# A Nanobody Against a Desulfurella DUF2325 Protein

The surface this nanobody covers on its target, a DUF2325 domain-containing protein from Desulfurella, consists of a largely hydrophobic strand, the helices on either side, and nearby loops. All three of the binder's complementarity-determining regions (CDRs) reach this patch.

Target sequence: MCVLVVGGMDRLEDDYIKVANKMGIKLKVFTKRVTDFSSKIGEVDALIVFTNKVSHPAKNQVAKFSKKTNKPVFLCHSCGICSLKNALKELKDSIEPKR

Starting nanobody: QVQLVESGGGLVQAGGSLRLSCAASGSTFGIIRMGWYRQAPGKQRDFLAVIGWFGRTDYADSVKGRFTISRDNAKNTAYLQMNSLKVEDTAVYYCAAISSSSSEPDYWGQGTQVTVSS

The two are predicted to dock like this:
Amino acid sequence: MCVLVVGGMDRLEDDYIKVANKMGIKLKVFTKRVTDFSSKIGEVDALIVFTNKVSHPAKNQVAKFSKKTNKPVFLCHSCGICSLKNALKELKDSIEPKR
Amino acid sequence: QVQLVESGGGLVQAGGSLRLSCAASGSTFGIIRMGWYRQAPGKQRDFLAVIGWFGRTDYADSVKGRFTISRDNAKNTAYLQMNSLKVEDTAVYYCAAISSSSSEPDYWGQGTQVTVSS
């Protein structure tokens, strides 16, 4: 499973990737705005957006990419390591239906 | 910001079948699961079925084996195939959409009436 993370803190990028790898998830991380977003990321299975630490243009790029590629976007409301770990658990659990 | 529109309801005889559709439009950003609920007169709204983005499903025991939920992610549409309908299935059927990180539906449709006659 490959997941794109958009937003978050630059200095945590390696830590984001490490925590995802421990969960069997390959992570691509864009903590800064990328002007050629869709051509650089390749294929991913899902996207996570850190809504508290993301630029408006980056959020718009995610929305356009998700619509074009038919990929789900999961929202994460804070950008710390524990928050990403919880979001990745929630992403895996959200593949399973809940009542 | 998200609109859900149900269709396919109506009158059907017991033992018959109906297929409901629910189209999601607007800002569907972050919507991961879609589900179906129903509410009979004088009763609480009951869970029927839910489907995740990757196709995993769950059903209420009362409809398991008779109802099938499916979805088309490209169309942002969910479907409920209802077979072997009973008079007890008479209700208003509601589509629901659930955002990531939510434990409860964030958006509801207007409902569509299903009436099963004996």
């Amino acid at each position: 499973m490959c997941v794109l993370v958009v937003g978050g803190m630059d200095r945590l990028e390696d830590d984001y990737i490490k925590v995802a790898n421990k969960m069997g998830i390959k992570l691509k991380v864009f903590t800064k705005r990328v002007t050629d977003f869709s051509s650089k990321i390749g294929e991913v299975d899902a996207l996570i957006v850190f809504t508290n630490k993301v630029s408006h243009p980056a959020k718009n790029q995610v929305a356009k990419f998700s619509k074009k590629t038919n990929k789900p976007v999961f929202l994460c409301h804070s950008c710390g390591i524990c928050s990403l770990k919880n979001a990745l658990k929630e992403l895996k659990d959200s593949i399973e239906p809940k009542r | 910001q998200v609109q859900l529109v149900e269709s396919g309801g109506g009158l059907v005889q017991a033992g018959g079948s109906l297929r409901l559709s629910c189209a999601a439009s607007g800002s569907t950003f972050g919507i991961i699961r879609m589900g179906w609920y129903r509410q009979a007169p004088g009763k609480q709204r009951d869970f029927l079925a839910v489907i995740g983005w990757f196709g995993r499903t769950d059903y209420a025991d009362s409809v398991k084996g008779r109802f099938t939920i499916s979805r088309d992610n490209a169309k942002n549409t969910a479907y409920l195939q209802m077979n072997s309908l009973k008079v007890e299935d008479t209700a208003v059927y509601y589509c629901a959409a659930i955002s990531s990180s939510s434990s409860e539906p964030d958006y509801w449709g207007q409902g569509t009436q299903v009436t099963v006659s004996s």

Every structure here, and every gain, loss or tie in binding, is a computational estimate rather than a measurement. Numbering runs sequentially along each chain and follows no antibody scheme. All substitutions are in the binder, and each variant is compared with the baseline, the best design so far.

## CDR1 and Its Surroundings

Problem: Binder Gly30 grazes target Val73 and Leu75, while Tyr59 in CDR2 hydrogen-bonds through its backbone to target Arg99. How would p.Gly30Ala + p.Tyr59Val change engagement with the target?

Solution: The pair weakens predicted engagement, and the starting design remains the baseline. The variant has no reliable bound pose, and neither substitution can be blamed individually.

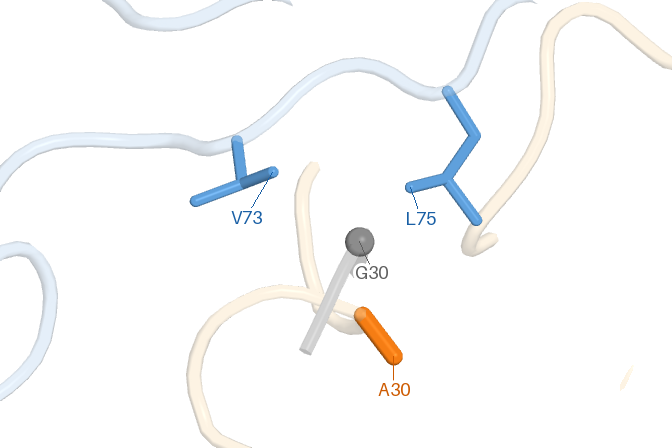
The p.Gly30Ala site, overlaid on the earlier pose, with the old residue in gray, the new in orange, and target Val73 and Leu75 in blue. Dashes in these pictures mark polar contacts in a single prediction; the text follows the consensus of the predictions, so the two can differ.

Problem: In CDR1, Ile32 rests against target Phe74, and Arg33 brushes target Pro97 and Lys98. What is the verdict on p.Ile32Val + p.Arg33Lys?

Solution: Favorable: predicted binding improves, and both substitutions enter the baseline. Val32 keeps the contact with target Phe74, while Lys33 has no lasting partner. The smaller valine may fit the ring more comfortably, but its effect cannot be separated from the lysine's.

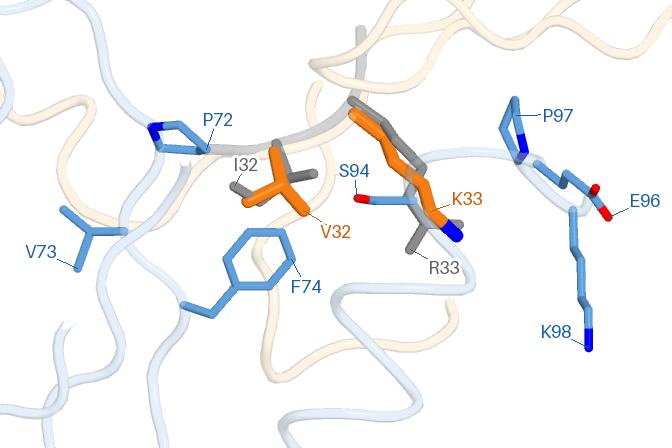
The p.Ile32Val + p.Arg33Lys sites, with target residues including Phe74, Pro97 and Lys98.

## The Target Strand and Its Flanking Helices

Problem: In the baseline, CDR3 residue Ser101 makes only glancing contact with target Glu90. Is p.Ser101Gly affinity-enhancing, affinity-reducing or neutral?

Solution: It is predicted to be affinity-enhancing and is carried forward. The Gly101 backbone hydrogen-bonds to target Glu90, while binder Ser100 gains its own hydrogen bond to that glutamate and packing against target Leu75. Glycine's small size and flexibility probably let the loop settle closer.

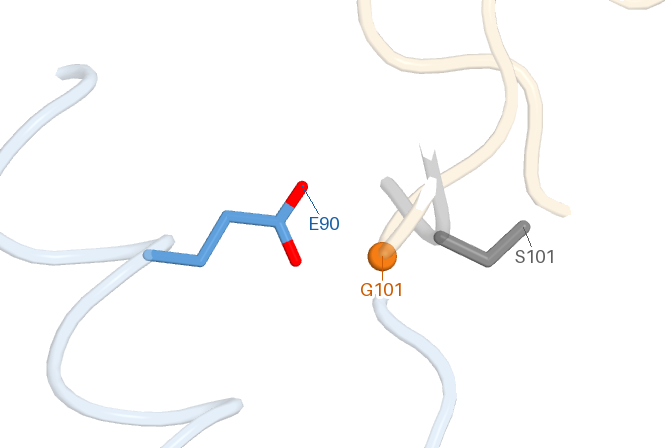
The p.Ser101Gly substitution beside target Glu90.

Problem: Phe29 in CDR1 nestles among target Val49, Lys59, Val62, Ala63, Val73 and Leu75. Would p.Phe29Val compromise the binder's hold?

Solution: Yes, the modelled hold loosens, so Phe29 stays. Valine reaches only target Ala63 and Val73, and binder Ser100 loses its newly gained contacts. A short side chain apparently cannot fill this mostly hydrophobic pocket between helix and strand.

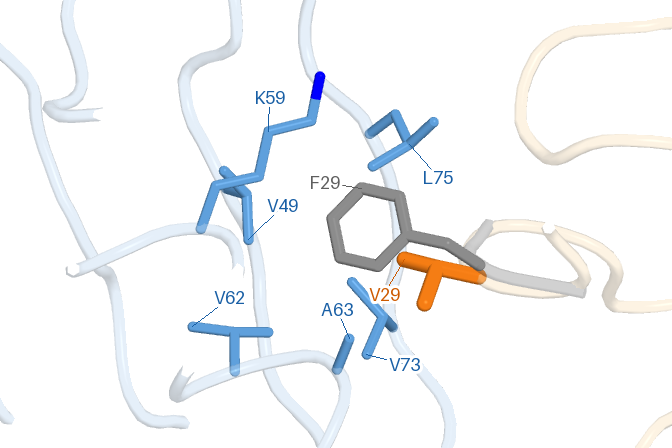
The p.Phe29Val substitution among target Val49, Lys59, Val62, Ala63, Val73 and Leu75.

Problem: Trp53 in CDR2 lies against target Asn70, Lys71 and Pro72, the loop leading into the strand. What happens to affinity when p.Trp53Asp is introduced?

Solution: Predicted affinity falls sharply, and Trp53 is retained. No dependable pose emerges. Losing the broad indole surface probably costs more than any attraction to target Lys71 could repay.

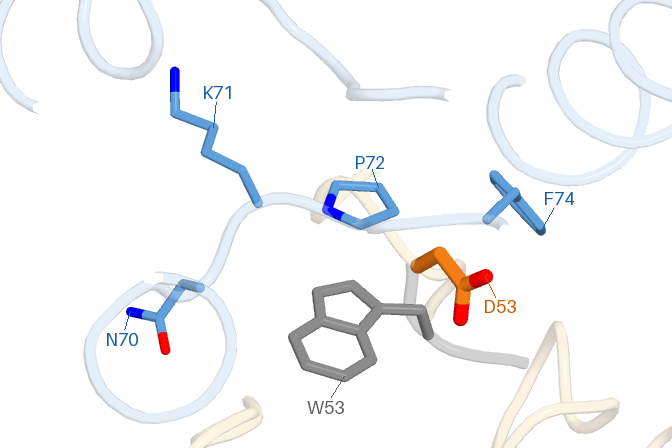
The p.Trp53Asp substitution with target Asn70, Lys71, Pro72 and Phe74.

Problem: Ser100 in CDR3 touches target Phe74 and Leu75, and hydrogen-bonds to both the Leu75 backbone and target Glu90. How would p.Ser100Asp change engagement?

Solution: It greatly weakens computed engagement and is dropped. The binder cannot be placed with confidence. Aspartate lacks serine's hydrogen-bond donor and would bring negative charge close to target Glu90, either of which could explain the loss.

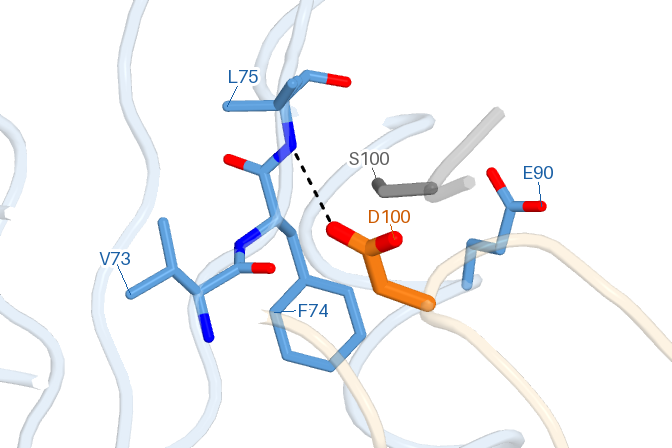
The p.Ser100Asp substitution with target Val73, Phe74, Leu75 and Glu90.

Problem: Val32 in CDR1 sits against target Phe74. What is the verdict on p.Val32Leu?

Solution: Unfavorable, with far weaker predicted binding, so valine stays. The pose is uncertain. Because isoleucine also makes this contact and matches leucine in size, shape is the likelier issue: valine and isoleucine branch at the beta carbon, whereas leucine branches farther out.

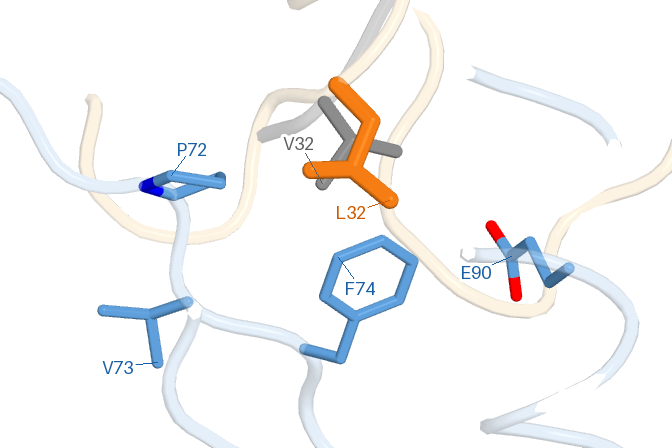
The p.Val32Leu substitution with target Pro72, Val73, Phe74 and Glu90.

## The Target's C-Terminal Helix and Tail

Problem: Arg56 in CDR2 hydrogen-bonds to the backbone of target Asp93 and lies against target Lys98, despite their like charges. Is p.Arg56Glu affinity-enhancing, affinity-reducing or neutral?

Solution: It is strongly affinity-reducing in the prediction, and the baseline stands. No trustworthy pose results. Although glutamate would remove the repulsion, its side chain cannot donate a hydrogen bond to a backbone carbonyl, and target Asp93 and Glu96 may repel it.

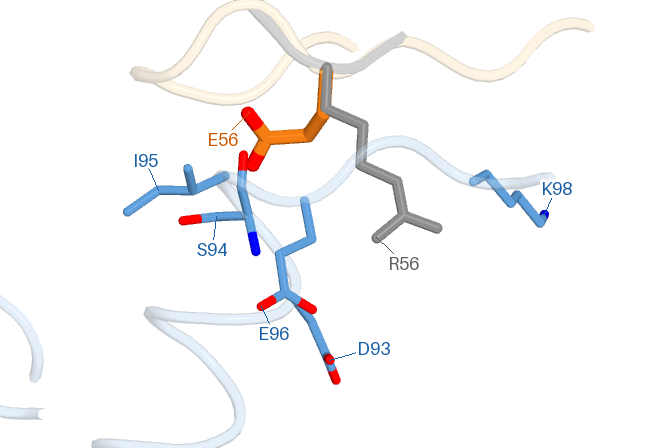
The p.Arg56Glu variant overlaid on the earlier pose, with target residues including Asp93, Glu96 and Lys98.

Problem: Gly101 in CDR3 hydrogen-bonds through its backbone to target Glu90. Would p.Gly101Tyr compromise the binder's hold?

Solution: Yes, the expected hold is much weaker, and glycine is kept. The bound arrangement is unresolved, but a bulky ring plausibly prevents the close approach that glycine allows.

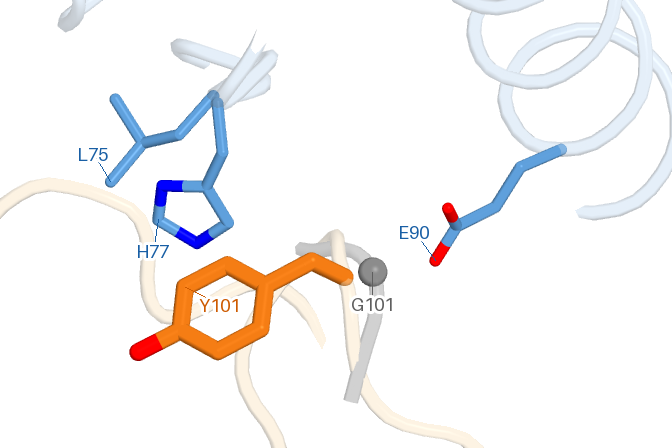
The p.Gly101Tyr substitution with target Leu75, His77 and Glu90.

Problem: Binder Trp53 covers target Asn70 through Pro72, and binder Arg56 meets target Asp93 and Lys98. What happens to affinity with p.Trp53Met + p.Arg56Thr?

Solution: Computed affinity falls steeply, and neither substitution is adopted. There is no convincing pose. The variant gives up both an aromatic surface and a long hydrogen-bond donor, so the cost of each is unknown.

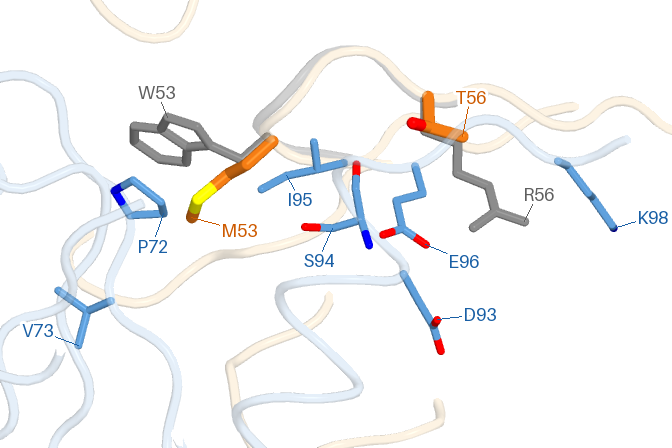
The p.Trp53Met + p.Arg56Thr variant overlaid on the earlier pose, with target residues including Pro72, Asp93 and Lys98.

## CDR1 Along the Strand

Problem: Binder Val32 contacts the aromatic target residue Phe74. How would p.Val32Phe change engagement?

Solution: It severely weakens modelled engagement, leaving the baseline unchanged. No reliable complex shows the rings stacking. Together with the leucine result, this suggests a tight space suited to a compact, beta-branched residue.

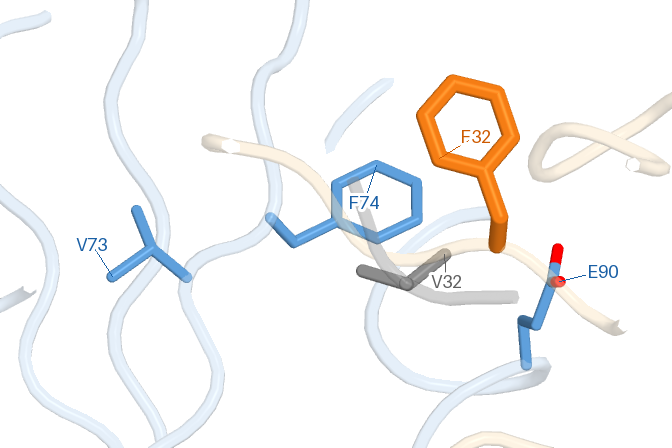
The p.Val32Phe substitution with target Val73, Phe74 and Glu90.

Problem: Binder Gly30 only skims the hydrophobic target residues Val73 and Leu75. What is the verdict on p.Gly30Phe?

Solution: Unfavorable: predicted binding is much weaker, and Gly30 remains. Without a secure pose, contacts cannot explain why. The loop may need glycine's flexibility or lack room for a side chain, which would also fit the earlier variant containing Ala30.

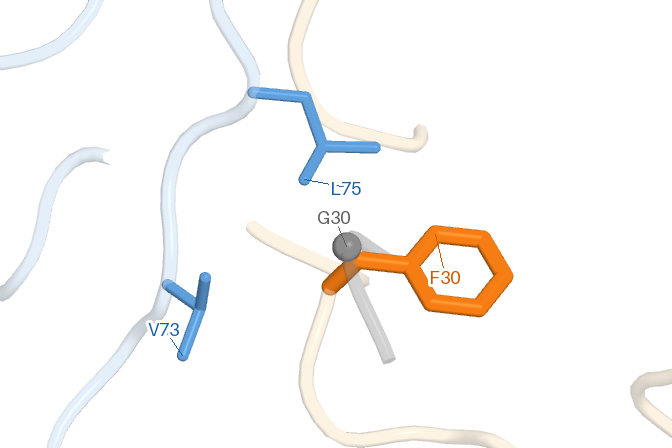
The p.Gly30Phe substitution beside target Val73 and Leu75.

## The CDR2 and CDR3 Loops

Problem: Gly52 in CDR2 has no persistent contact with the target. Is p.Gly52Ala affinity-enhancing, affinity-reducing or neutral?

Solution: It is computed to be affinity-enhancing and joins the baseline. Ala52 touches target Ser94, binder Gly55 and Arg56 both form backbone-to-backbone hydrogen bonds with that serine, and Arg56 gains contact with target Pro97. The added methyl group may steady CDR2 in a shape that matches the end of the helix.

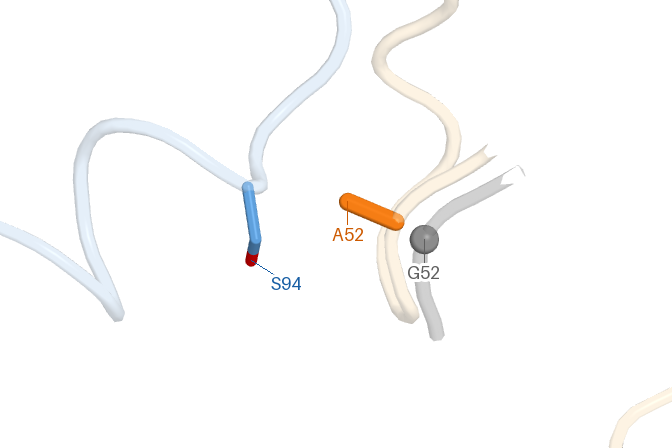
The p.Gly52Ala substitution beside target Ser94.

Problem: Phe54 in CDR2 presses against target Pro72, Ser94 and Ile95. Would p.Phe54Tyr compromise the binder's hold?

Solution: Unlikely; the predicted hold is about the same, and the baseline keeps Phe54. Tyrosine contacts target Pro72, Leu91 and Ile95, hydrogen-bonds to the backbone of target Asp45, and pairs its own backbone with that of target Ser94. The cost of stripping water from the hydroxyl may offset the new bonds.

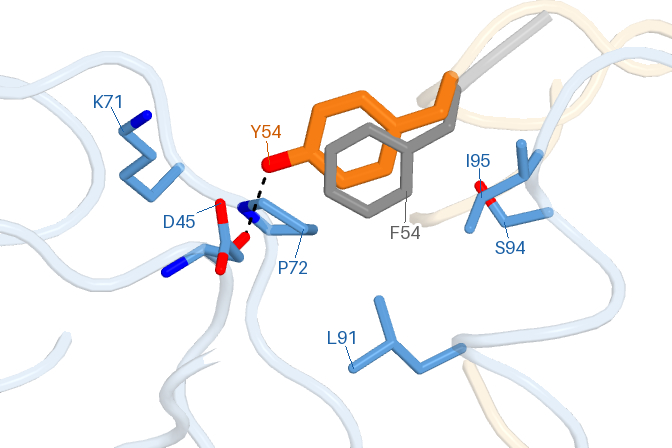
The p.Phe54Tyr substitution with target residues including Asp45, Pro72, Leu91, Ser94 and Ile95.

Problem: Ser99 in CDR3 has marginal contact with target Glu90. What happens to affinity when p.Ser99Ala is introduced?

Solution: Estimated affinity holds roughly steady, and the substitution is not adopted. Alanine's contact is equally marginal, and binder Arg56 loses touch with target Pro97. The serine hydroxyl seems to contribute little.

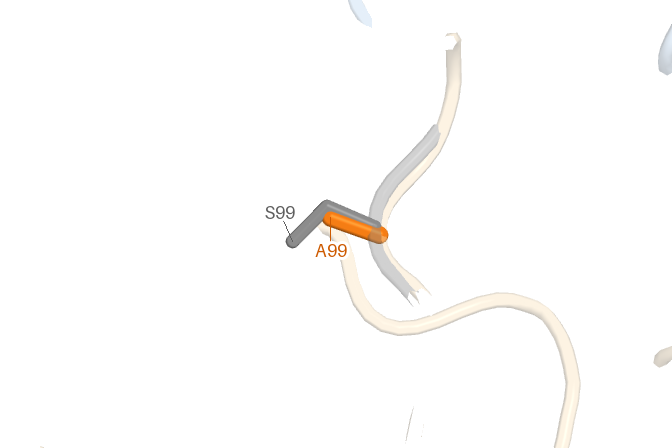
The p.Ser99Ala substitution, with no target residue near enough to be drawn.

Problem: The ring of binder Phe54 meets target Pro72, Ser94 and Ile95. How would p.Phe54Leu change engagement?

Solution: It weakens predicted engagement, so phenylalanine stays. Yet leucine keeps those partners and adds target Phe74 and Leu91, while binder Trp53 gains a hydrogen bond to the backbone of target Asn70. The contacts do not explain the decline, though the tolerance for tyrosine suggests that a flat aromatic ring matters.

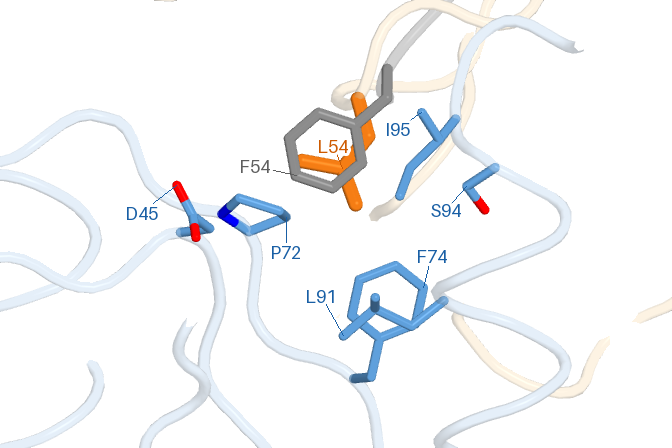
The p.Phe54Leu substitution with target residues including Pro72, Phe74, Leu91, Ser94 and Ile95.

Problem: Binder Trp53 leans on target Asn70, Pro72 and the positively charged Lys71. What is the verdict on p.Trp53Glu?

Solution: Unfavorable, with far weaker computed binding, and tryptophan is retained. As with aspartate, no well-defined pose appears. A longer acid does not rescue the position, suggesting that this target loop rewards broad packing over charge pairing.

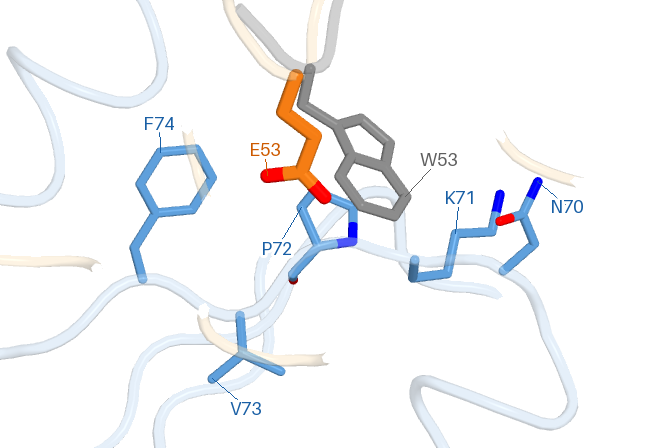
The p.Trp53Glu variant overlaid on the earlier pose, with target Asn70 through Phe74.

## The Whole Interface

The best design carries p.Ile32Val + p.Arg33Lys + p.Gly52Ala + p.Ser101Gly. Its predicted binding is far better than the starting nanobody's, although confidence in the modelled interface is only moderate.

Final nanobody: QVQLVESGGGLVQAGGSLRLSCAASGSTFGIVKMGWYRQAPGKQRDFLAVIAWFGRTDYADSVKGRFTISRDNAKNTAYLQMNSLKVEDTAVYYCAAISSGSSEPDYWGQGTQVTVSS

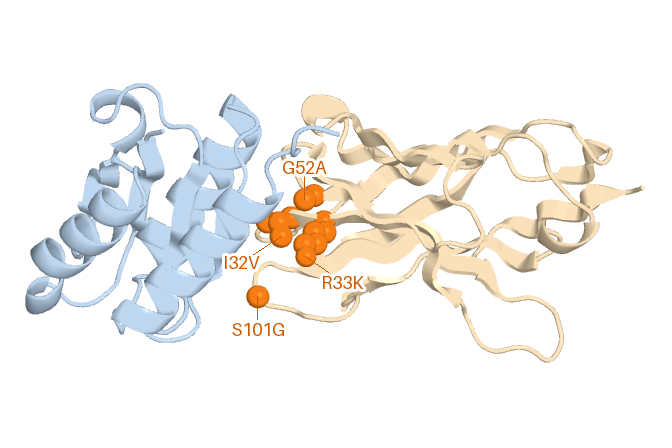
The final complex, with the target in pale blue, the binder in pale orange, and side chains that differ from the start as orange spheres.

The predictions favor a binder with three aromatic anchors: Phe29 in the pocket between helix and strand, Trp53 across target Asn70 through Pro72, and phenylalanine or tyrosine at position 54 against target Pro72 and Ile95. Arginine is favored at binder position 56, where it reaches the backbone of target Asp93.

Around these anchors, the predictions favor small residues: glycine at 30, beta-branched valine at 32 against target Phe74, and alanine at 52 against target Ser94. In CDR3, Ser100 and Gly101 supply hydrogen bonds to target Glu90, and Ser100 also bonds to the strand's backbone. Binder position 99 accepts serine or alanine.

The same predictions argue against acidic residues at binder positions 53, 56 and 100, bulky rings at 30, 32 and 101, leucine at 32, and smaller aliphatic replacements for the rings at 29 and 54. They favor keeping the aromatic anchors while letting compact residues bring the loops close enough to hydrogen-bond.